# Mutating an antibody against a Nitrobacteraceae transposase

The target is a transposase from Nitrobacteraceae: MRKGRVLTDEIREKIEQLFASMQKPTAAKIARRLSLKENTVYWYALCNGLLSKKPPSYGRKPYQRNGITINPYTPEHDAMLTEMRIAGHGFTAIAEALTERFGIPRNPHSVHNRSIMLAATADESEAA

The starting antibody Fv, numbered sequentially along each chain (H: heavy, L: light, target residues unprefixed): VH: EVKLLESGPGLVQPSQTLSLTCTVSGFSLTTYEVSWVRQPPGKGLEWIAAIWYSGRKLYNSALKSRLSINRDTSKSQVFLKMNSLQTEDTAIYFCTRSYAIGFPEYWGPGTMVTVSS VL: DIQMTQSPPSLSASLGDKVTITCQASQDIIVFLAWYQQKPGKAPRQLIRYIKLLHLGTPSRFSGSGSGRDFSFSISNVASEDIASYYCLQDRRPLTFGAGTKLEIK

Backbone model:
């Protein structure tokens, strides 16, 4: 099935071996070495216990841009998104749950984009 | 290491005010939610109140008129007050920590509060 | 407030059995469901959150499922260390627990 499978069993094994053997492994380093997208390696690693999720930090405040109120994802949004991704919930379910919990509309596209951004920023504190 | 420890008076009389303290270590109150949950002897669990990382407070609706939750983030302490105690308030009182908001994941050992004449 | 109806209130099983406990919410709780274990004299321990996510240290023989209002919790290969009370919790605010299920081994 072309759709729905990103990683072969061979690639998964290589990811796991690199997390076990590299000095200071990160999703970004392993993705670069294996010619994979960082987002793909990051979420695979979290879902399989190869990385630990980060503790929450201070959230950003809402702000205005071009007369539109912008509501950034807070650490609480990110934490809940991350836990639901690890649990195997889809972006639609995550968007519904975030909207309910925090009272700020989120849609699946926003959740997907935030997931990519979380992967891209994950390694900043781990850079050696 | 994450730890929570409840402290309280043990024995109190009806109509008095209960004051409980939860002292935490291994995390900041400004980044996690803390809740109070109680359990009467031989009975189930009842959530009482929570204070979010932001300082927002939530209360069990049936108990709200008698409850106050507060914190001192610099001392890593969360406080619960319950007015007008009755014998039905006899329970083990637990404080808990939740990742983000919701779903208690770390629990203190609990403190027994007995309300009796 | 949302009420959680947990069944059965008690359960007796043989070692190696599969047991199932159910909770029904009075309203749709989306995914805001967790399961807790409590042994006598101890604080409760989280087993599962977001319906099916195992908490760190929860054995894989524990599982959760369900959606909306109807949820199940199962233990495969019941062992003697599983003797405890089990509670569901909904967190679509305010938090409410089910009444609990006491598991005993025959």
């Amino acid at each position: 099935m072309r759709k729905g499978r990103v990683l072969t069993d061979e690639i998964r094994e290589k990811i796991e071996q690199l997390f076990a053997s590299m000095q200071k492994p990160t999703a970004a380093k392993i993705a670069r070495r294996l010619s994979l997208k960082e987002n793909t390696v990051y979420w695979y690693a979290l879902c399989n216990g190869l990385l630990s999720k980060k503790p929450p930090s201070y959230g950003r405040k809402p702000y205005q841009r071009n007369g539109i109120t912008i509501n950034p994802y807070t650490p609480e949004h990110d934490a809940m998104l991350t836990e639901m991704r690890i649990a195997g919930h889809g972006f639609t379910a995550i968007a519904e749950a975030l909207t309910e919990r925090f009272g700020i509309p989120r849609n699946p596209h926003s959740v997907h984009n935030r997931s990519i951004m979380l992967a891209a920023t994950a390694d900043e504190s781990e850079a050696a | 290491e994450v730890k929570l420890l409840e402290s309280g008076p043990g024995l109190v009389q009806p109509s008095q005010t209960l004051s409980l303290t939860c002292t935490v270590s291994g995390f900041s109150l400004t980044t996690y939610e803390v809740s109070w949950v109680r359990q009467p002897p031989g009975k189930g669990l009842e959530w009482i109140a929570a204070i979010w990382y932001s300082g927002r407070k939530l209360y069990n609706s049936a108990l709200k008129s008698r409850l106050s939750i507060n914190r001192d983030t610099s001392k890593s302490q969360v406080f619960l007050k319950m007015n007008s105690l009755q014998t039905e308030d006899t329970a083990i009182y637990f404080c808990t920590r939740s990742y983000a908001i919701g779903f208690p994941e770390y629990w203190g050992p609990g403190t027994m509060v007995t309300v009796s004449s | 407030d949302i009420q959680m109806t947990q069944s059965p209130p008690s359960l007796s099983a043989s070692l190696g059995d599969k047991v199932t406990i159910t909770c029904q919410a009075s309203q749709d709780i989306i995914v805001f469901l967790a399961w807790y274990q409590q042994k006598p004299g101890k604080a409760p321990r989280q087993l599962i959150r977001y319906i099916k996510l195992l908490h760190l240290g929860t054995p894989s023989r524990f599982s959760g499922s369900g959606s909306g209002r109807d949820f199940s919790f199962s233990i495969s290969n019941v062992a003697s260390e599983d003797i405890a009370s089990y509670y569901c919790l909904q967190d679509r605010r305010p938090l409410t627990f089910g009444a609990g299920t006491k598991l005993e081994i025959k």

Every structure, gain, loss and neutral result below is a computational estimate, not a measurement.

## L:F32V

L:F32, in CDR-L1, rests against the target's M80, A97, E100 and R101. With valine there, predicted affinity falls sharply. The mutant cannot be placed reliably on the target, perhaps because a short, branched side chain cannot span the surface the ring covers.

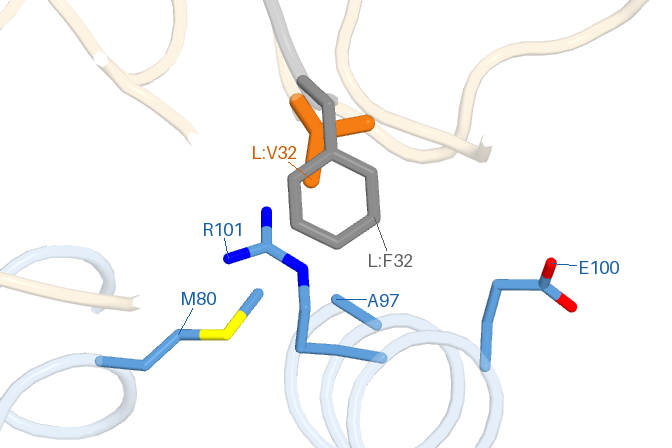
L:F32V beside M80, A97, E100 and R101, with the old side chain gray, the new one orange and target residues blue. Dashes in these pictures mark polar contacts in a single prediction; the text follows the consensus of the predictions, so the two can differ.

## H:T30S

In CDR-H1, H:T30 only grazes Y58. Serine is predicted to be tolerated, with essentially no change, so the incumbent stays. The new residue makes no lasting contact, suggesting that threonine's extra methyl contributes little.

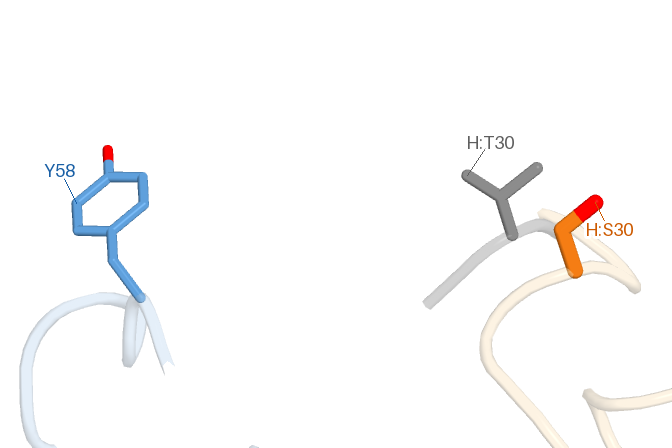
H:T30S near Y58.

## L:I30V + L:F32L

Two CDR-L1 residues shrink: L:I30, which lies along E96, A97 and E100, and L:F32, which meets M80, A97, E100 and R101. The pair is predicted to be severely damaging. No dependable binding geometry emerges. Losing the ring is a plausible cause, though the valine may contribute.

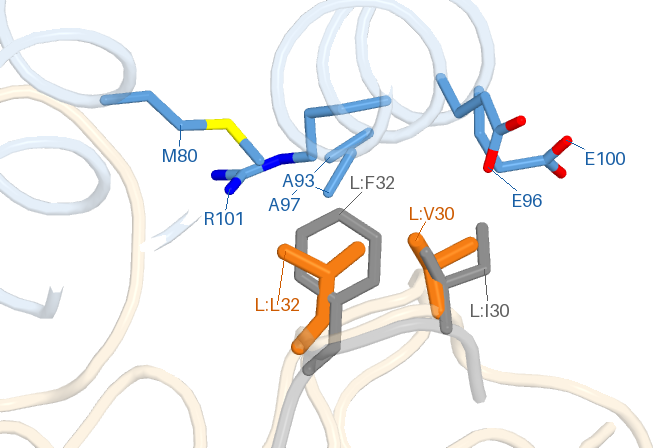
L:I30V + L:F32L among M80, E96, A97, E100 and R101.

## H:I101Y

H:I101, in CDR-H3, touches the target's R101 and F102, and its backbone hydrogen-bonds to R101. Tyrosine is predicted to be advantageous, and this mutant becomes the incumbent.

The backbone bond survives, while the side chain now lies against A79, M80 and E83 and hydrogen-bonds to E83. Tyrosine probably suits this helix because it offers both a ring for the nonpolar patch and a hydroxyl for the neighboring acid. The gain comes even though H:Y53 no longer leans on E76, nor H:Y99 on A79.

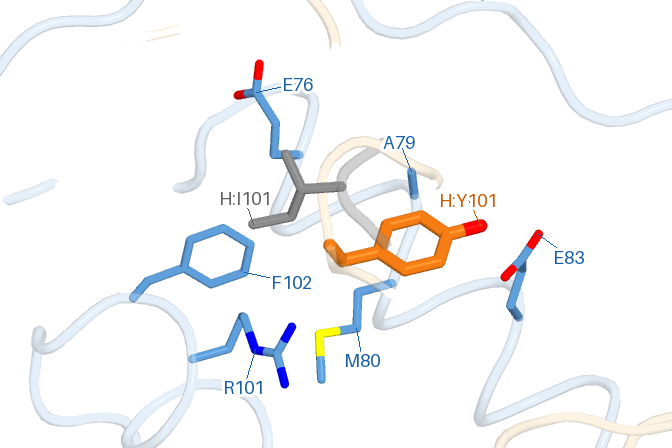
H:I101Y with A79, M80, E83, R101 and F102.

## L:F32Y + L:R93D

L:F32 gains a hydroxyl amid M80, A97, E100 and R101. In CDR-L3, L:R93, close to the similarly positive R101, becomes an acid. Predicted affinity drops steeply, and no trustworthy model of the complex results. Reversing the charge looks helpful on paper, but the hydroxyl may crowd a snug site, or the aspartate may be repelled by E100.

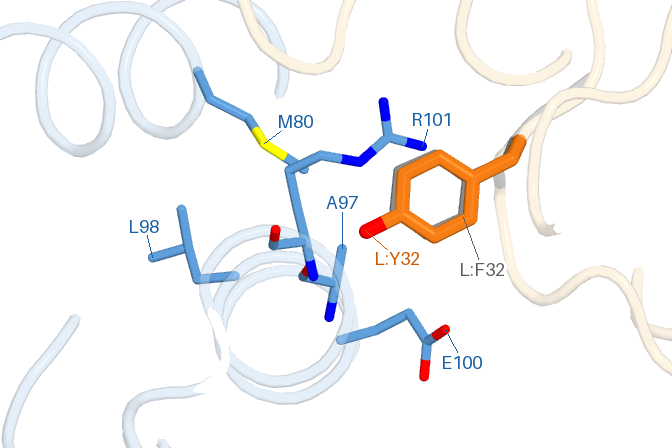
L:F32Y overlaid on the incumbent's pose, with M80, A97, L98, E100 and R101.

## H:A100P + L:Y50L

H:A100, in CDR-H3, touches E76. L:Y50, in CDR-L2, covers M80, E83 and M84, and its backbone hydrogen-bonds to H89. With proline and leucine in their places, predicted affinity rises, and both mutations carry forward.

Proline still meets E76, while leucine keeps all of tyrosine's partners except M80. Elsewhere, H:Y53 returns to E76, and H:W52 and L:R93 settle against R101. Proline may stiffen the loop, and leucine may leave more room for H:Y101 near M80, but neither can be credited alone.

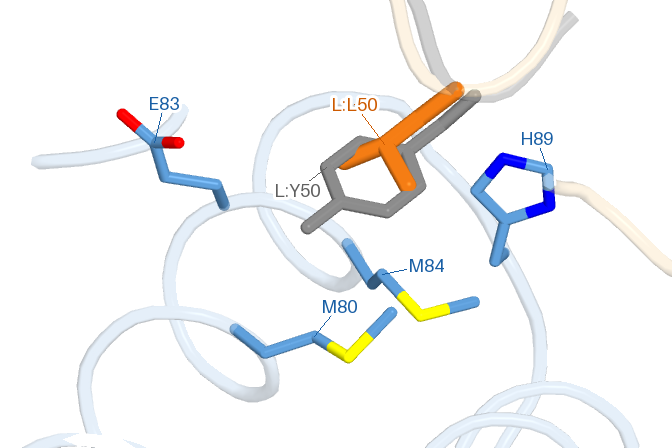
L:Y50L beside M80, E83, M84 and H89.

## L:R49G

The framework residue L:R49 forms a salt bridge with E83. Replacing it with glycine is predicted to be highly damaging. The antibody has no well-defined placement, probably because E83 loses its charge partner, although glycine could also loosen the base of CDR-L2.

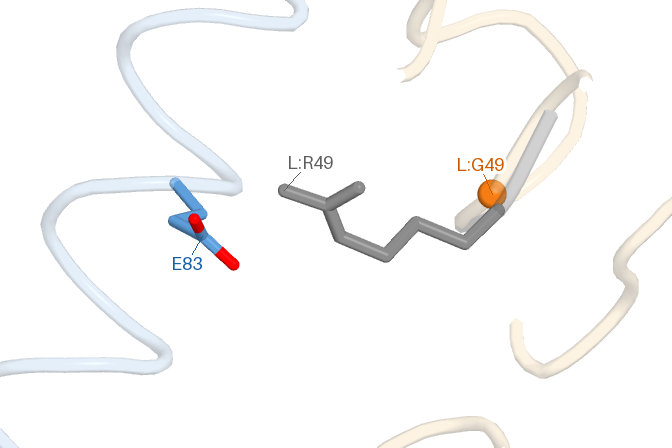
L:R49G overlaid on the incumbent's pose, next to E83.

## H:Y101W + L:L50Y

H:Y101 covers A79, M80 and E83 and hydrogen-bonds to E83, while L:L50 touches E83 and M84. Enlarging both lowers predicted affinity, and the incumbent stands.

Tryptophan shifts to E76, A79 and M80, giving up the E83 bond, and L:Y50 regains M80. Both backbone bonds persist, but H:W52 and L:R93 come off R101, and H:Y53 leaves E76. The missing hydrogen bond, or two bulky rings competing around M80, could explain the decline.

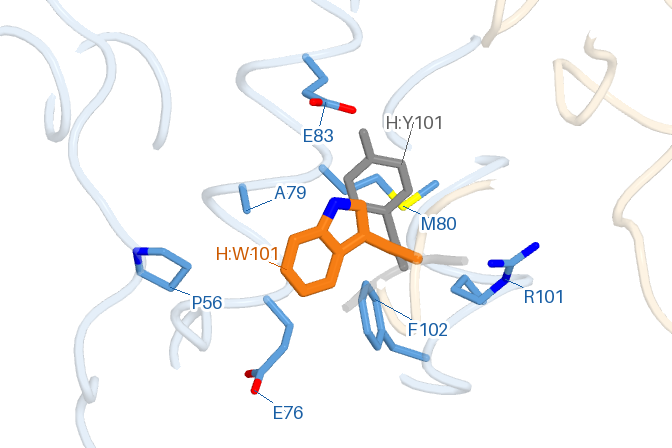
H:Y101W with E76, A79, M80, E83 and R101.

## L:I30L + L:K52N

L:I30 lies along E96, A97 and E100, and L:K52, in CDR-L2, leans on A87 and H89. This combination is predicted to be advantageous and joins the incumbent.

Leucine retains only E100, whereas asparagine hydrogen-bonds to H89 and to the backbone of A87. A short amide seems well matched to this spot, where a helix gives way to a loop. The new bonds are the likelier explanation, though the mutations are not tested separately.

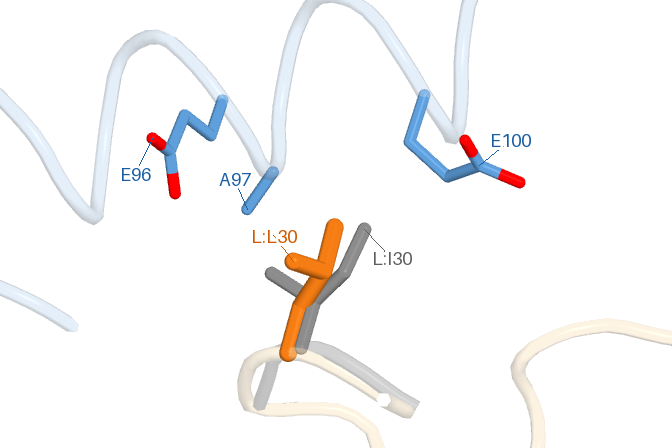
L:I30L alongside E96, A97 and E100.

## H:Y99D + L:R92L

H:Y99, in CDR-H3, by now only brushes E83. L:R92, in CDR-L3, rests on E100 and forms a salt bridge with it. Predicted affinity falls a long way when they become aspartate and leucine. The mutant finds no convincing pose. Adding a negative charge while removing a positive one probably suits this acidic surface poorly.

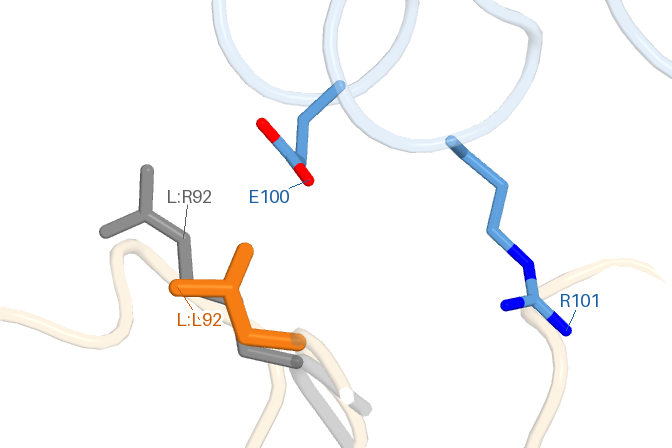
L:R92L near E100 and R101.

## L:F32V in the updated incumbent

L:F32 still meets M80, A97, E100 and R101 when valine is tried in this new background. The mutation is again predicted to be severely damaging, and the binding geometry is uncertain. Improvements elsewhere apparently cannot replace the ring.

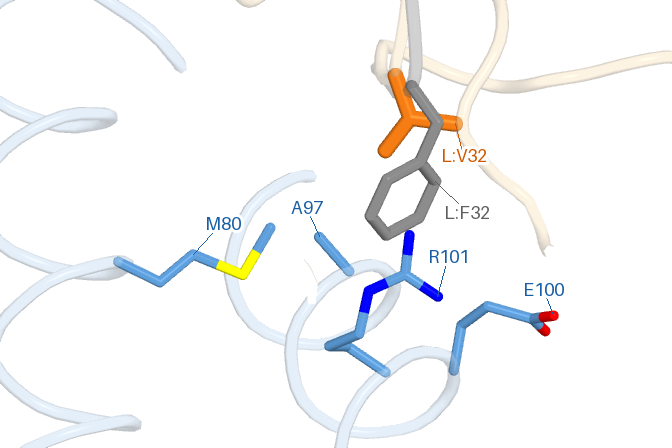
L:F32V overlaid on the incumbent's pose, with M80, A97, E100 and R101.

## L:F32L + L:N52I

Leucine replaces the ring between M80, A97, E100 and R101, and isoleucine replaces the amide bonded to A87 and H89. The result is a large fall in predicted affinity.

L:L32 merely skims M80, E100 and R101. L:I52 touches A87 but makes neither hydrogen bond, and neighboring L:I51 loses H89. Both patches probably suffer: a hydrophobic side chain does not necessarily supply the shape or polarity a site needs.

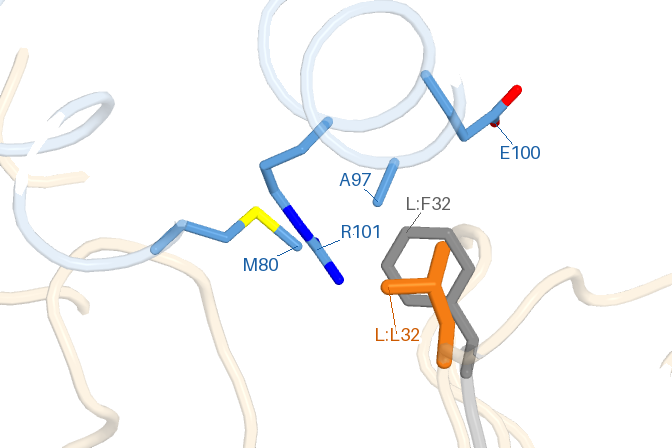
L:F32L amid M80, A97, E100 and R101.

## L:F32I

Isoleucine takes the place of L:F32 against M80, A97, E100 and R101. Predicted affinity plunges.

The new side chain holds no steady contact, and the disturbance spreads: L:N52 loses its bond to H89, L:L53 leaves A87, and L:D91 loses its backbone bond to R101. A new salt bridge from H:E33 to R101 does not compensate. The phenyl ring appears to help position the surrounding light-chain loops.

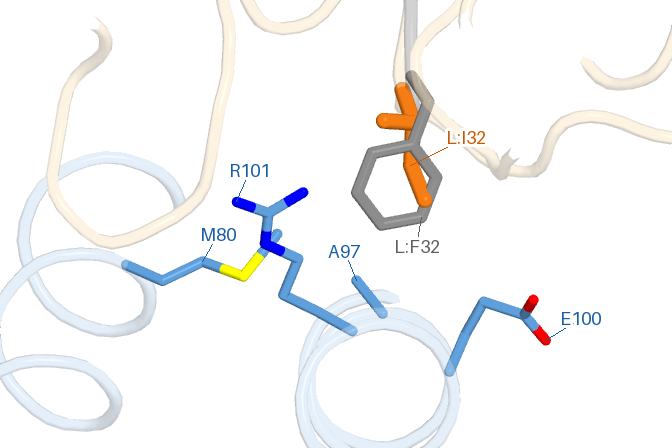
L:F32I with M80, A97, E100 and R101.

## H:Y53H + L:F32Y

H:Y53, in CDR-H2, leans on E76, while L:F32 sits against M80, A97, E100 and R101. Swapping in histidine and tyrosine is predicted to be damaging.

Histidine scarcely reaches E76, and H:W52 loses R101. L:Y32 keeps M80, A97 and R101 and hydrogen-bonds to the backbone of A97, but gives up E100. The decline is milder than in the other mutants at L:F32, perhaps because the ring stays seated. Either mutation could be responsible for it.

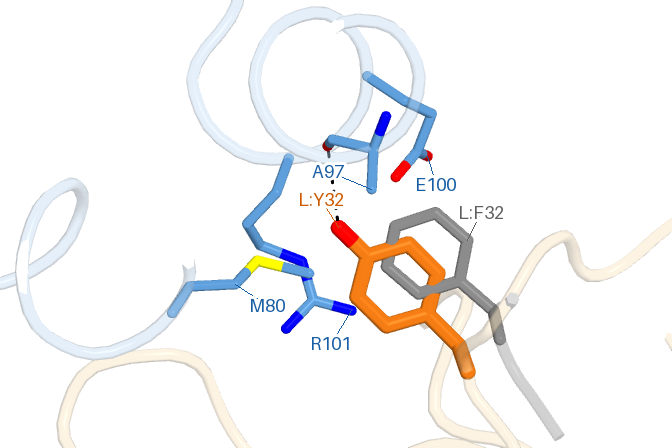
L:F32Y beside M80, A97, E100 and R101.

## H:W52Y + L:N52K

H:W52, in CDR-H2, lies against R101, and L:N52 hydrogen-bonds to A87 and H89. With tyrosine at the first position and the original lysine at the second, predicted affinity falls.

Tyrosine makes no sustained contact, and lysine touches A87 and H89 without the hydrogen bonds. This fits a useful role for asparagine, although losing tryptophan's broad face against the arginine may matter as much.

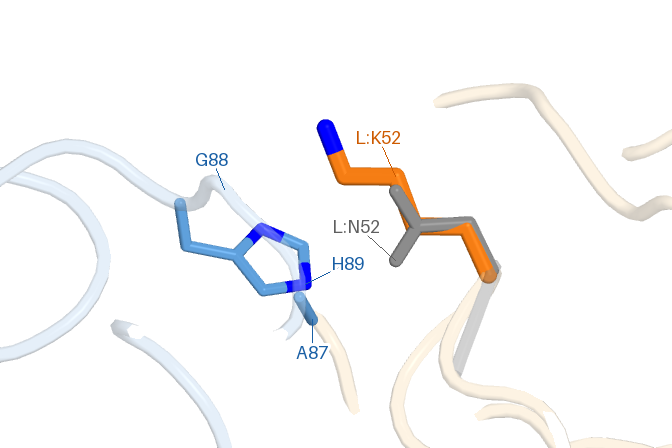
L:N52K next to A87, G88 and H89.

## What this target wants from a binder

The best design carries H:A100P + H:I101Y + L:I30L + L:Y50L + L:K52N. Its predicted affinity is far above that of the starting antibody, and its interface is modelled with confidence.

Its sequence: VH: EVKLLESGPGLVQPSQTLSLTCTVSGFSLTTYEVSWVRQPPGKGLEWIAAIWYSGRKLYNSALKSRLSINRDTSKSQVFLKMNSLQTEDTAIYFCTRSYPYGFPEYWGPGTMVTVSS VL: DIQMTQSPPSLSASLGDKVTITCQASQDILVFLAWYQQKPGKAPRQLIRLINLLHLGTPSRFSGSGSGRDFSFSISNVASEDIASYYCLQDRRPLTFGAGTKLEIK

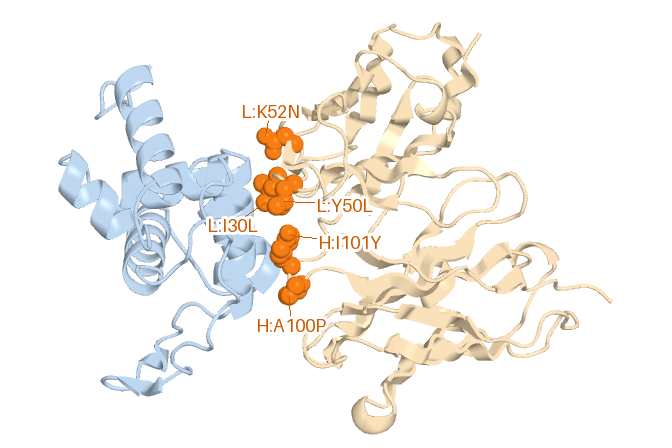
The final complex, with the target pale blue, the binder pale orange and side chains that differ from the start as orange spheres.

The predictions favor aromatic rings on the nonpolar patches of the target's helices. The clearest preference is for L:F32, against M80, A97, E100 and R101. H:Y101, the only gain traced to a single mutation, covers A79 and M80 while hydrogen-bonding to E83.

Around those rings, the models favor complementary charges: L:R49 for E83, L:R92 for E100 and L:D91 for R101, though only L:R49 is tested alone and L:D91 is never mutated. Paired mutations give more tentative support to proline at H:100, leucines at L:30 and L:50, a hydrogen-bonding amide at L:52, and the large rings of H:W52 and H:Y53.

For predicted affinity, the changes to avoid are smaller aliphatic residues at L:32, removal of the arginines facing the target's glutamates, and swaps that give up the hydrogen bonds to E83, A87 or H89. Even tyrosine at L:32 appears only in mutants predicted to bind more weakly.